# Edits to a minibinder against a Croceicoccus alpha/beta fold hydrolase

The target was an alpha/beta fold hydrolase from Croceicoccus.

Target sequence: MKFDNSRIEAGRRTLNVATSVDGTRAMPPLLLLNGIGFNIALLEGLASGFAGRRIVIPDMPGCGGSPDPAMPYAMACIARDMTAMMDTLYPGEAFDCLGFSWGGALAQQIAVQAQNHVRRLVLVSTTSGMPLPLGDAEMIARLMDPREYADPRRMSRNLSAMLKEGGAGAGLLTRLAAPTPAGVTGQLFALAGWSVLPLLPFVRVPVLIVGTDDDIVVPVAHNQFLRCALPSAETFELKSGGHLAPLASPERVLPRLKRFLAAEGDERAAPRASHIGAAAGAGRQAA

Starting binder sequence: SEREEKIKEIEEMVKELARAQGLYDEDDDERVEKNRKKLNDFSDESLSAYYNFIKDYYDEQMK

Backbone model:
């Protein structure tokens, strides 16, 4: 699958955005949201499994080809920018949204504040921000340290630890770009104190929750709270492979993702341009 | 029971939070009921953690 990279106005900011070149209107657009500090290369393997889909992969501020954030931002602000971006790219269309790790927090925020824009939601290796003990303390400390991202060797080591079976291949490492310190700090700021867990019962769209039983970053036990809060949620759990397993071995999850994201009518996915929490019953569009 | 009372309090706090943010509509009653039934799958420890988090969130948001 080939991607075009371009600078796109996303609300009040400009971002580098990868878009698939061969997507058709037969399927809703699919927004893929990255983990902290990563560029588009991490998601390319997974994205390539959705042949013929209109795929959108933004680089967050200070990651990949996106400029640094001008100031720290809240998760709600970047979520508003994501919906504005998708409205510009695909006016009048709802989109499917998949978020990995930090991007899963962003995906939840989008679903809460712009639910009429979202048809189906996929949450991968992520949490709702409930202050539970995270996984391995040493790994968490490294992920919370912006300096760990400035050194390609430290990034490779951390990546290997998250995979449980070894590091990413040399080809992937060549394509990964280190985030800026401002970029990582911006993402950490957005996550600090963030949660939408009490509001998830009001996310009405179908949700698929994907986790890995041996994840040392976000223990699979966090899926219990997501599943409980989300009224229309299903779970799919890999037995092994660590935090990155769904992205490093996309063949293990793609059949399930494709079934879930298949193009059936969803009368509740009608677009409503609102980033401030709309009354969900007003103006719903039949599919 | 004490579990049932916690579950009911969680439901009420979540509904009030959603109303305050304009997220609640008439179709949500059935989803909230479905969510409430899922809370029965929690251990006592998980239910208490969930309750304490919701209550702290509620107290912070609702003066």
């Amino acid at each position: 699958m080939k991607f075009d990279n371009s600078r796109i106005e996303a609300g009040r900011r400009t971002l580098n955005v990868a878009t698939s070149v061969d997507g058709t209107r037969a399927m809703p657009p699919l927004l893929l949201l990255n983990g902290i500090g990563f560029n588009i290369a991490l998601l390319e393997g997974l994205a390539s499994g959705f042949a013929g889909r209109r795929i959108v992969i933004p680089d967050m501020p200070g990651c990949g080809g996106s400029p640094d954030p001008a100031m720290p931002y809240a998760m709600a602000c970047i979520a508003r920018d994501m919906t504005a971006m998708m409205d510009t790219l695909y006016p009048g269309e709802a989109f499917d949204c998949l978020g990995f790790s930090w991007g899963g927090a962003l995906a939840q925020q989008i679903a809460v504040q712009a639910q009429n824009h979202v048809r189906r939601l996929v949450l991968v290796s992520t949490t709702s921000g409930m202050p539970l003990p995270l996984g391995d303390a040493e790994m968490i400390a490294r992920l919370m340290d912006p300096r760990e991202y400035a050194d390609p060797r430290r990034m490779s080591r951390n990546l290997s630890a998250m995979l449980k079976e070894g590091g990413a291949g040399a080809g992937l490492l060549t394509r990964l770009a280190a985030p800026t310190p401002a970029g990582v700090t911006g993402q950490l700021f957005a996550l600090a104190g963030w949660s939408v867990l009490p509001l998830l019962p009001f996310v009405r769209v179908p949700v698929l929750i994907v986790g890995t039983d041996d994840d040392i970053v976000v223990p699979v036990a966090h899926n219990q709270f997501l599943r409980c809060a989300l009224p229309s949620a299903e779970t799919f759990e890999l037995k092994s492979g660590g935090h990155l397993a769904p992205l490093a071995s996309p063949e293990r999850v793609l059949p399930r993702l494709k079934r879930f994201l298949a193009a059936e009518g969803d009368e509740r996915a009608a677009p409503r341009a609102s980033h401030i929490g709309a009354a969900a019953g007003a103006g719903r569009q039949a599919a | 029971s004490e579990r049932e009372e916690k579950i009911k309090e969680i439901e009420e706090m979540v509904k009030e939070l959603a109303r305050a943010q304009g997220l609640y509509d008439e179709d949500d009653d059935e989803r909230v009921e479905k969510n409430r039934k899922k809370l029965n799958d929690f251990s006592d420890e998980s239910l208490s953690a969930y309750y304490n988090f919701i209550k702290d969130y509620y107290d912070e948001q609702m003066k």

All structures and outcomes described here came from computational prediction, and none was measured in a laboratory.

## K34M

K34, in binder helix 2, had no consistent contact with the target. Replacing it with methionine was computed to be highly unfavorable. The mutant could not be placed reliably on the target, and the contacts did not explain why losing this charge mattered.

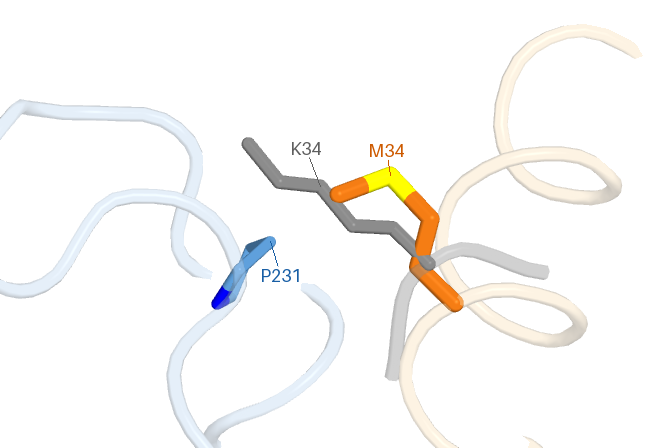
K34M near target P231, with the old side chain in gray, the new one in orange and the target in blue. Here and below, any dashes link polar atoms that lie close in one sampled model; the description keeps to bonds found in a majority of the models.

## Y50F

Y50, in binder helix 3, lay against target M130, L197 and F225. Predicted affinity was much lower with phenylalanine, and no dependable binding mode emerged. Only the hydroxyl had been removed, suggesting that it mattered, although no hydrogen bond to the target was identified.

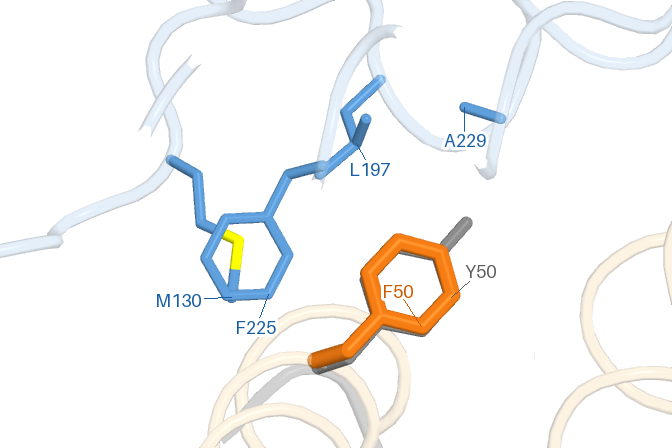
Y50F with target M130, L197, F225 and A229.

## D28E

Binder D28, in helix 2, touched target F202 and formed a salt bridge with target R204. The calculation disfavored glutamate, leaving the binder's placement uncertain. Since the charge was preserved, the longer side chain may have been difficult to accommodate.

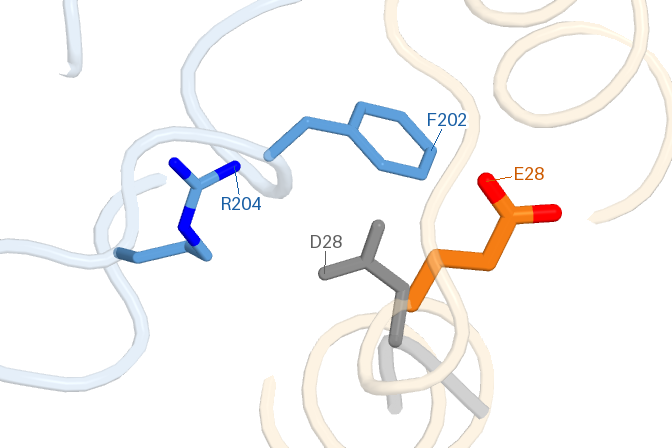
D28E with target F202 and R204.

## V32S + Y50R

Binder V32, in helix 2, contacted target F202, while binder Y50 met target M130, L197 and F225. This mutant was a far poorer predicted binder and had no well-defined position on the target. Both edits put more polar groups against hydrophobic surface, so either could have been responsible.

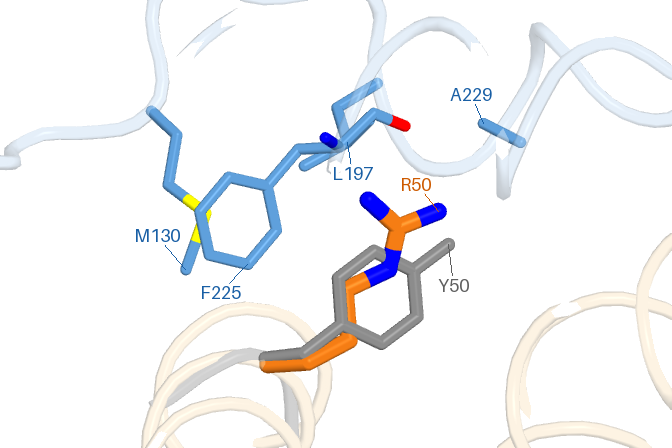
Y50R with target M130, L197, F225 and A229, the mutant overlaid on the parent's pose.

## F53H + Y57F

In binder helix 3, F53 covered target M130, P131, S195, L197 and P198, and Y57 rested on target P198. The pair of edits was strongly favored by the calculation, and the mutant became the parent sequence. H53 stayed against target M130, P131 and L197 and added a hydrogen bond to S195, while binder F57 kept the proline contact. A partly polar ring plausibly suited the serine and a nonpolar ring the proline, but neither edit was tested alone.

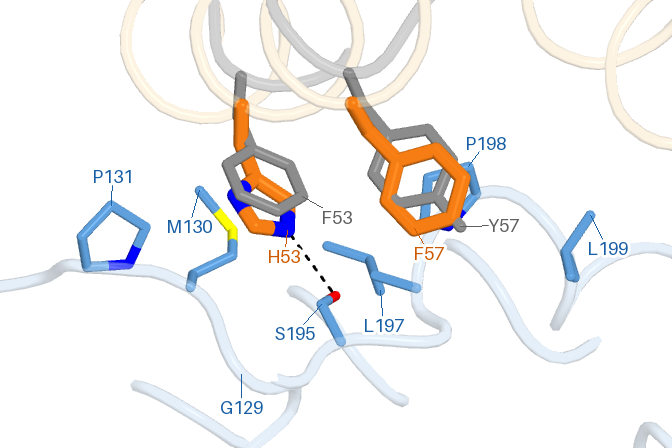
F53H + Y57F with target M130, P131, S195, L197 and P198.

## F42W

F42, in the loop between binder helices 2 and 3, sat against target Q224, F225 and C228. Tryptophan was expected to give a much weaker binder. No reliable arrangement of the complex was found, perhaps because the larger ring system did not fit.

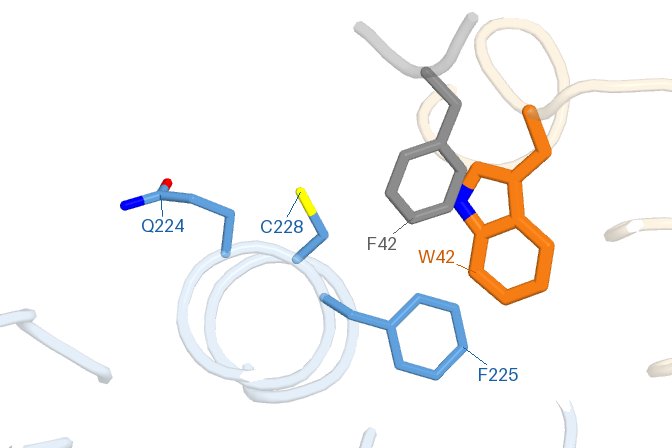
F42W with target Q224, F225 and C228.

## H53N

Binder H53 contacted target M130, P131 and L197 and hydrogen-bonded to S195. With asparagine, predicted affinity was sharply lower and the binding mode became uncertain. An amide can hydrogen-bond, but it probably lacked the broad surface that histidine and phenylalanine offered these nonpolar neighbors.

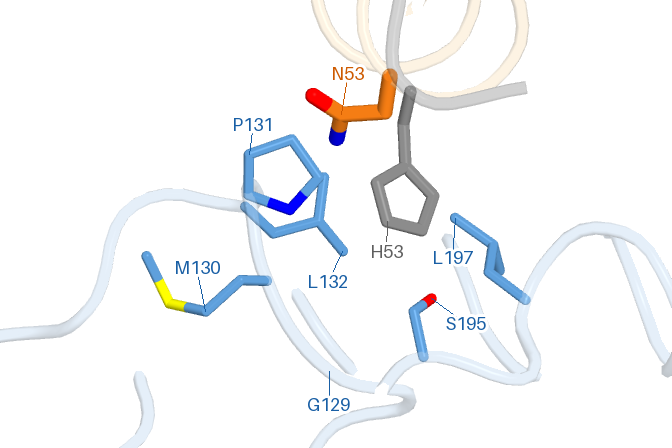
H53N with target M130, P131, S195 and L197.

## N35Q

In helix 2 of the parent sequence, N35 touched target P201 and hydrogen-bonded to the backbone of target C228. Glutamine made a far better predicted binder and was carried forward. Q35 leaned on target C228 without that bond. Binder K34 gained a hydrogen bond to target S232, and binder K38 exchanged its bonds to the target backbone at R227 and L230 for contact with P231. The longer amide may have let the helix settle more favorably.

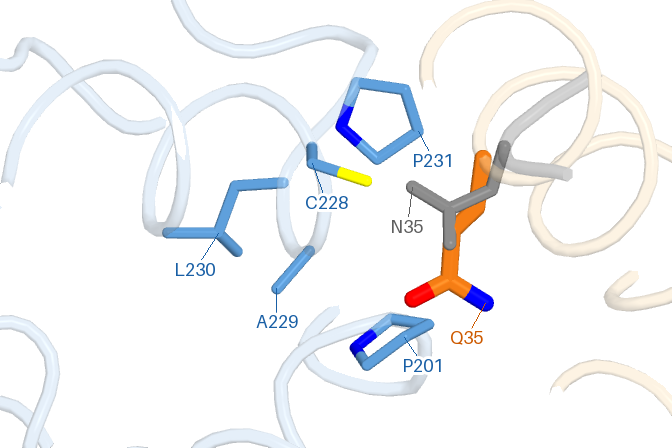
N35Q with target P201, C228, A229 and P231.

## G22I + K34E

Binder G22, in the loop after helix 1, grazed target H275, while binder K34 touched target P231 and hydrogen-bonded to S232. The combination was computed to be unfavorable. I22 found no regular partner, and E34 kept the proline contact but not the hydrogen bond. Binder F57 and E60 also lost contacts with the target's C-terminal tail. The lost bond or reduced loop flexibility could have contributed.

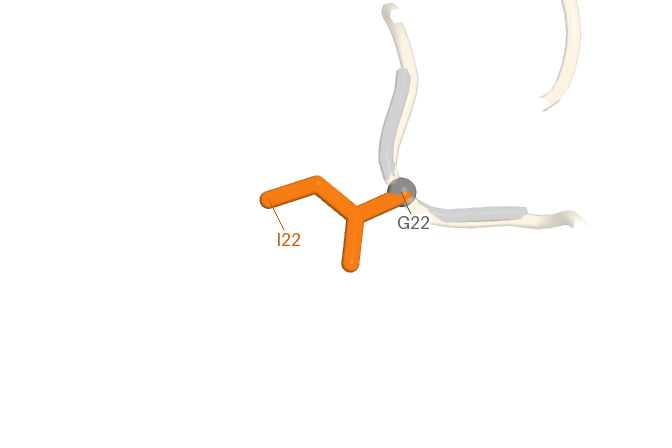
G22I, with no target residue near enough to be drawn.

## R31Y

Binder R31, in helix 2, ran alongside target R204. Predicted affinity was lower with tyrosine, even though the ring touched both R204 and P231 of the target. Hydrogen bonds from binder K34 to target S232 and from the binder L23 backbone to target R204 disappeared, while binder K38 regained its earlier ones. The rigid ring may have nudged helix 2 out of its preferred position.

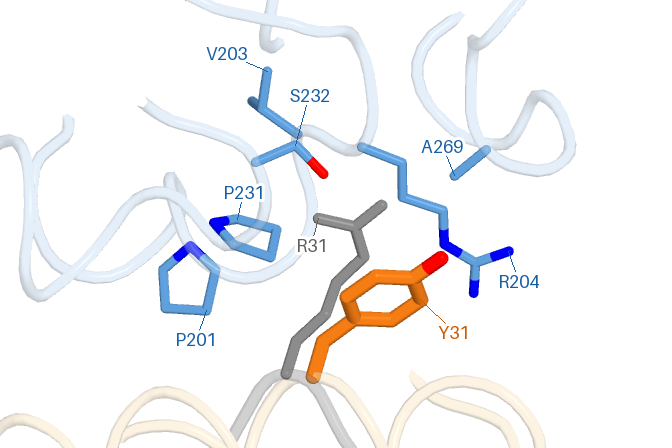
R31Y with target P201, R204, P231 and S232.

## L23Y

L23, in the binder's first loop, contacted target L199 and A279, and its backbone hydrogen-bonded to target R204. The tyrosine mutant was a poorer predicted binder. Y23 instead met target F202 and S274, with its backbone bonded to R272, and the bond from binder K34 to target S232 was lost. Leucine likely fitted better beside target L199.

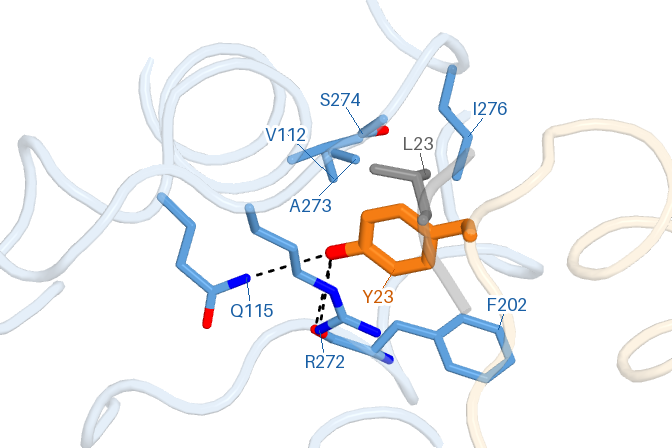
L23Y with target F202, R272 and S274.

## V14F + G22L

V14, in binder helix 1, touched target P198 and F202, and binder G22 only brushed target H275. Together these edits were heavily disfavored by the calculation. The binder shifted, with F14 against target P198 and P201 and L22 lacking a stable contact. Binder Y24 and D28 both left target F202. Added bulk at either edited position may have caused the displacement.

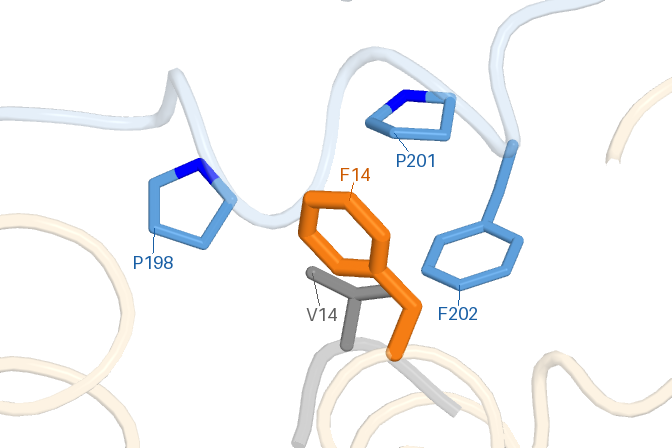
V14F with target P198, P201 and F202.

## Q35K + F42L

Binder Q35 contacted target C228, and binder F42 contacted target Q224, F225 and C228. The mutant was expected to be a far weaker binder. K35 moved to target P201, and binder V32 lost target F202. L42 kept the same partners, though probably with less coverage than a ring provided. The effects of the new charge and the smaller side chain could not be separated.

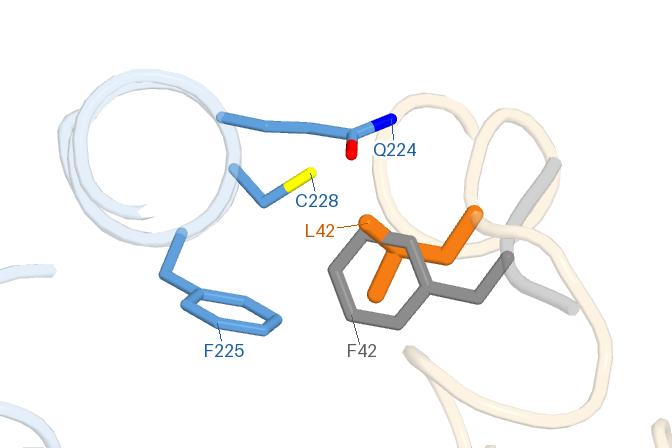
F42L with target Q224, F225 and C228.

## D28G + I54V

Binder D28 touched target F202 and paired with R204, while I54 in binder helix 3 lay on target P198. Shortening both was computed to be favorable, and this mutant became the parent sequence. G28 gave up the salt bridge and only skimmed target F202, whereas V54 retained its proline contact. Binder R31 gained a hydrogen bond to the backbone of target P201, which binder V14 now also touched. Less bulk at either site may have allowed a closer fit, and the salt bridge appeared dispensable.

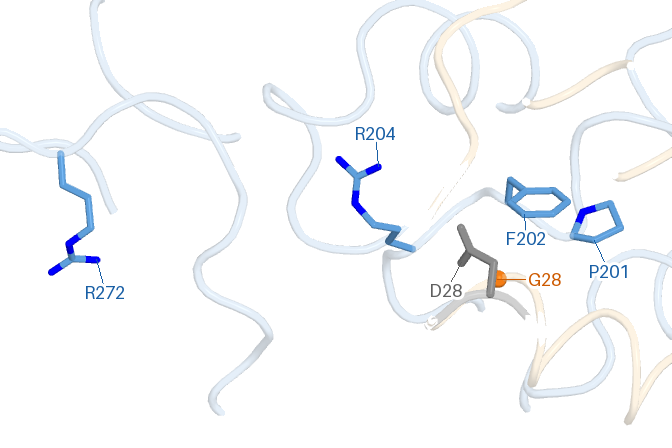
D28G with target P201, F202, R204 and R272.

## L23E

In the parent sequence, L23 rested against target L199. Glutamate was disfavored by the calculation. E23 formed a salt bridge with target R204 but abandoned L199, and an exposed ion pair probably did not repay the lost hydrophobic contact. Tyrosine had also left this partner.

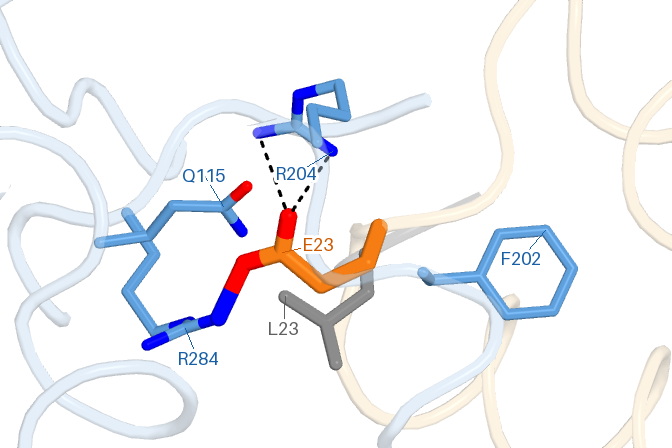
L23E with target Q115, F202, R204 and R284, the old binder overlaid on the new pose.

## K38W + H53D

Binder K38, in helix 2, touched target C228 and P231, while binder H53 met target M130, P131, L197 and S195. Predicted affinity was far lower for this mutant. The binder moved, with W38 against target L197, F225, C228 and A229, and D53 retaining only M130. Losing the ring at position 53 was a plausible cause, as with asparagine, but the bulky tryptophan could also have disturbed the fit.

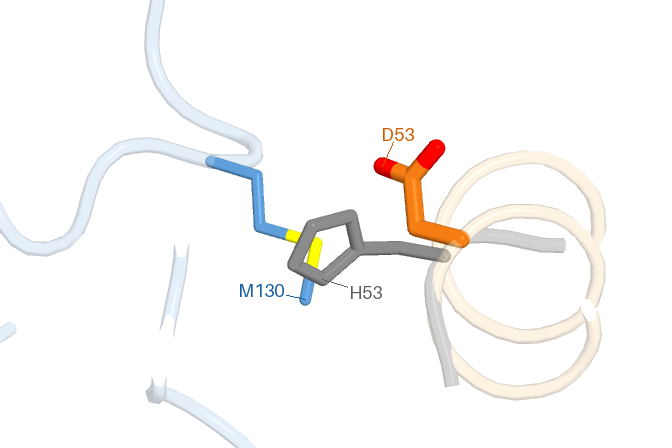
H53D with target M130, the old binder overlaid on the new pose.

## Y24F

Y24, in the binder's first loop, contacted target F202. Predicted affinity was essentially unchanged with phenylalanine, and the parent sequence was retained. F24 kept that contact, although binder V14 and R31 lost theirs with target P201. The ring seemed sufficient here without its hydroxyl.

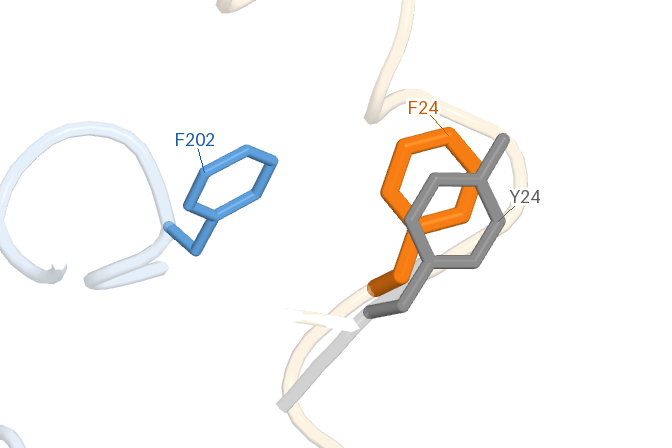
Y24F with target F202.

## Final design and target preferences

The best design carried D28G + N35Q + F53H + I54V + Y57F. It had a confidently modelled interface and much higher predicted affinity than the starting binder.

Final binder sequence: SEREEKIKEIEEMVKELARAQGLYDEDGDERVEKQRKKLNDFSDESLSAYYNHVKDFYDEQMK

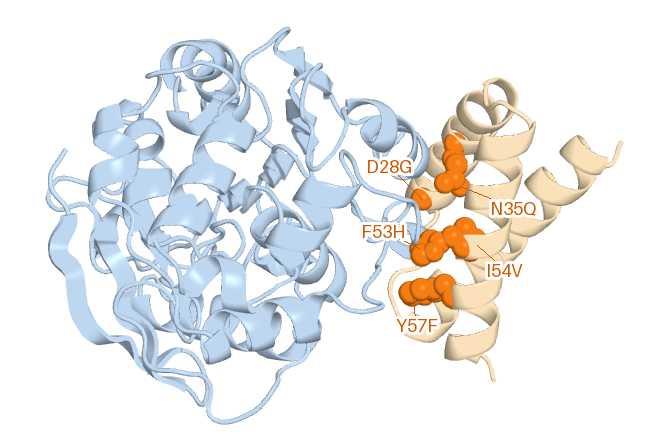
The final complex, with the target in pale blue, the binder in pale orange and side chains that differ from the start as orange spheres.

The predictions favored closely fitted coverage of a largely hydrophobic target surface. Binder F42 and Y50 lay against target F225 and C228, and the calculation preferred phenylalanine to tryptophan at 42 and tyrosine to phenylalanine at 50. Position 53 appeared to need a ring against target M130, P131 and L197, with histidine also bonding to S195. Nonpolar binder V54 and F57 covered target P198, although each arrived alongside another edit.

Target L199 was best matched by leucine at binder position 23, and target F202 accepted either tyrosine or phenylalanine at 24, with binder A18 and V32 also against it. Along binder helix 2, the predictions favored glutamine at 35 beside target C228, lysine at 34 near target S232 and arginine at 31 near target P201.

The calculation argued against lengthening binder residue 28, removing the ring at 53 or trading the hydrophobic contact at 23 for a salt bridge. Larger side chains at binder positions 14, 22 and 38 were also disfavored, though only in paired edits.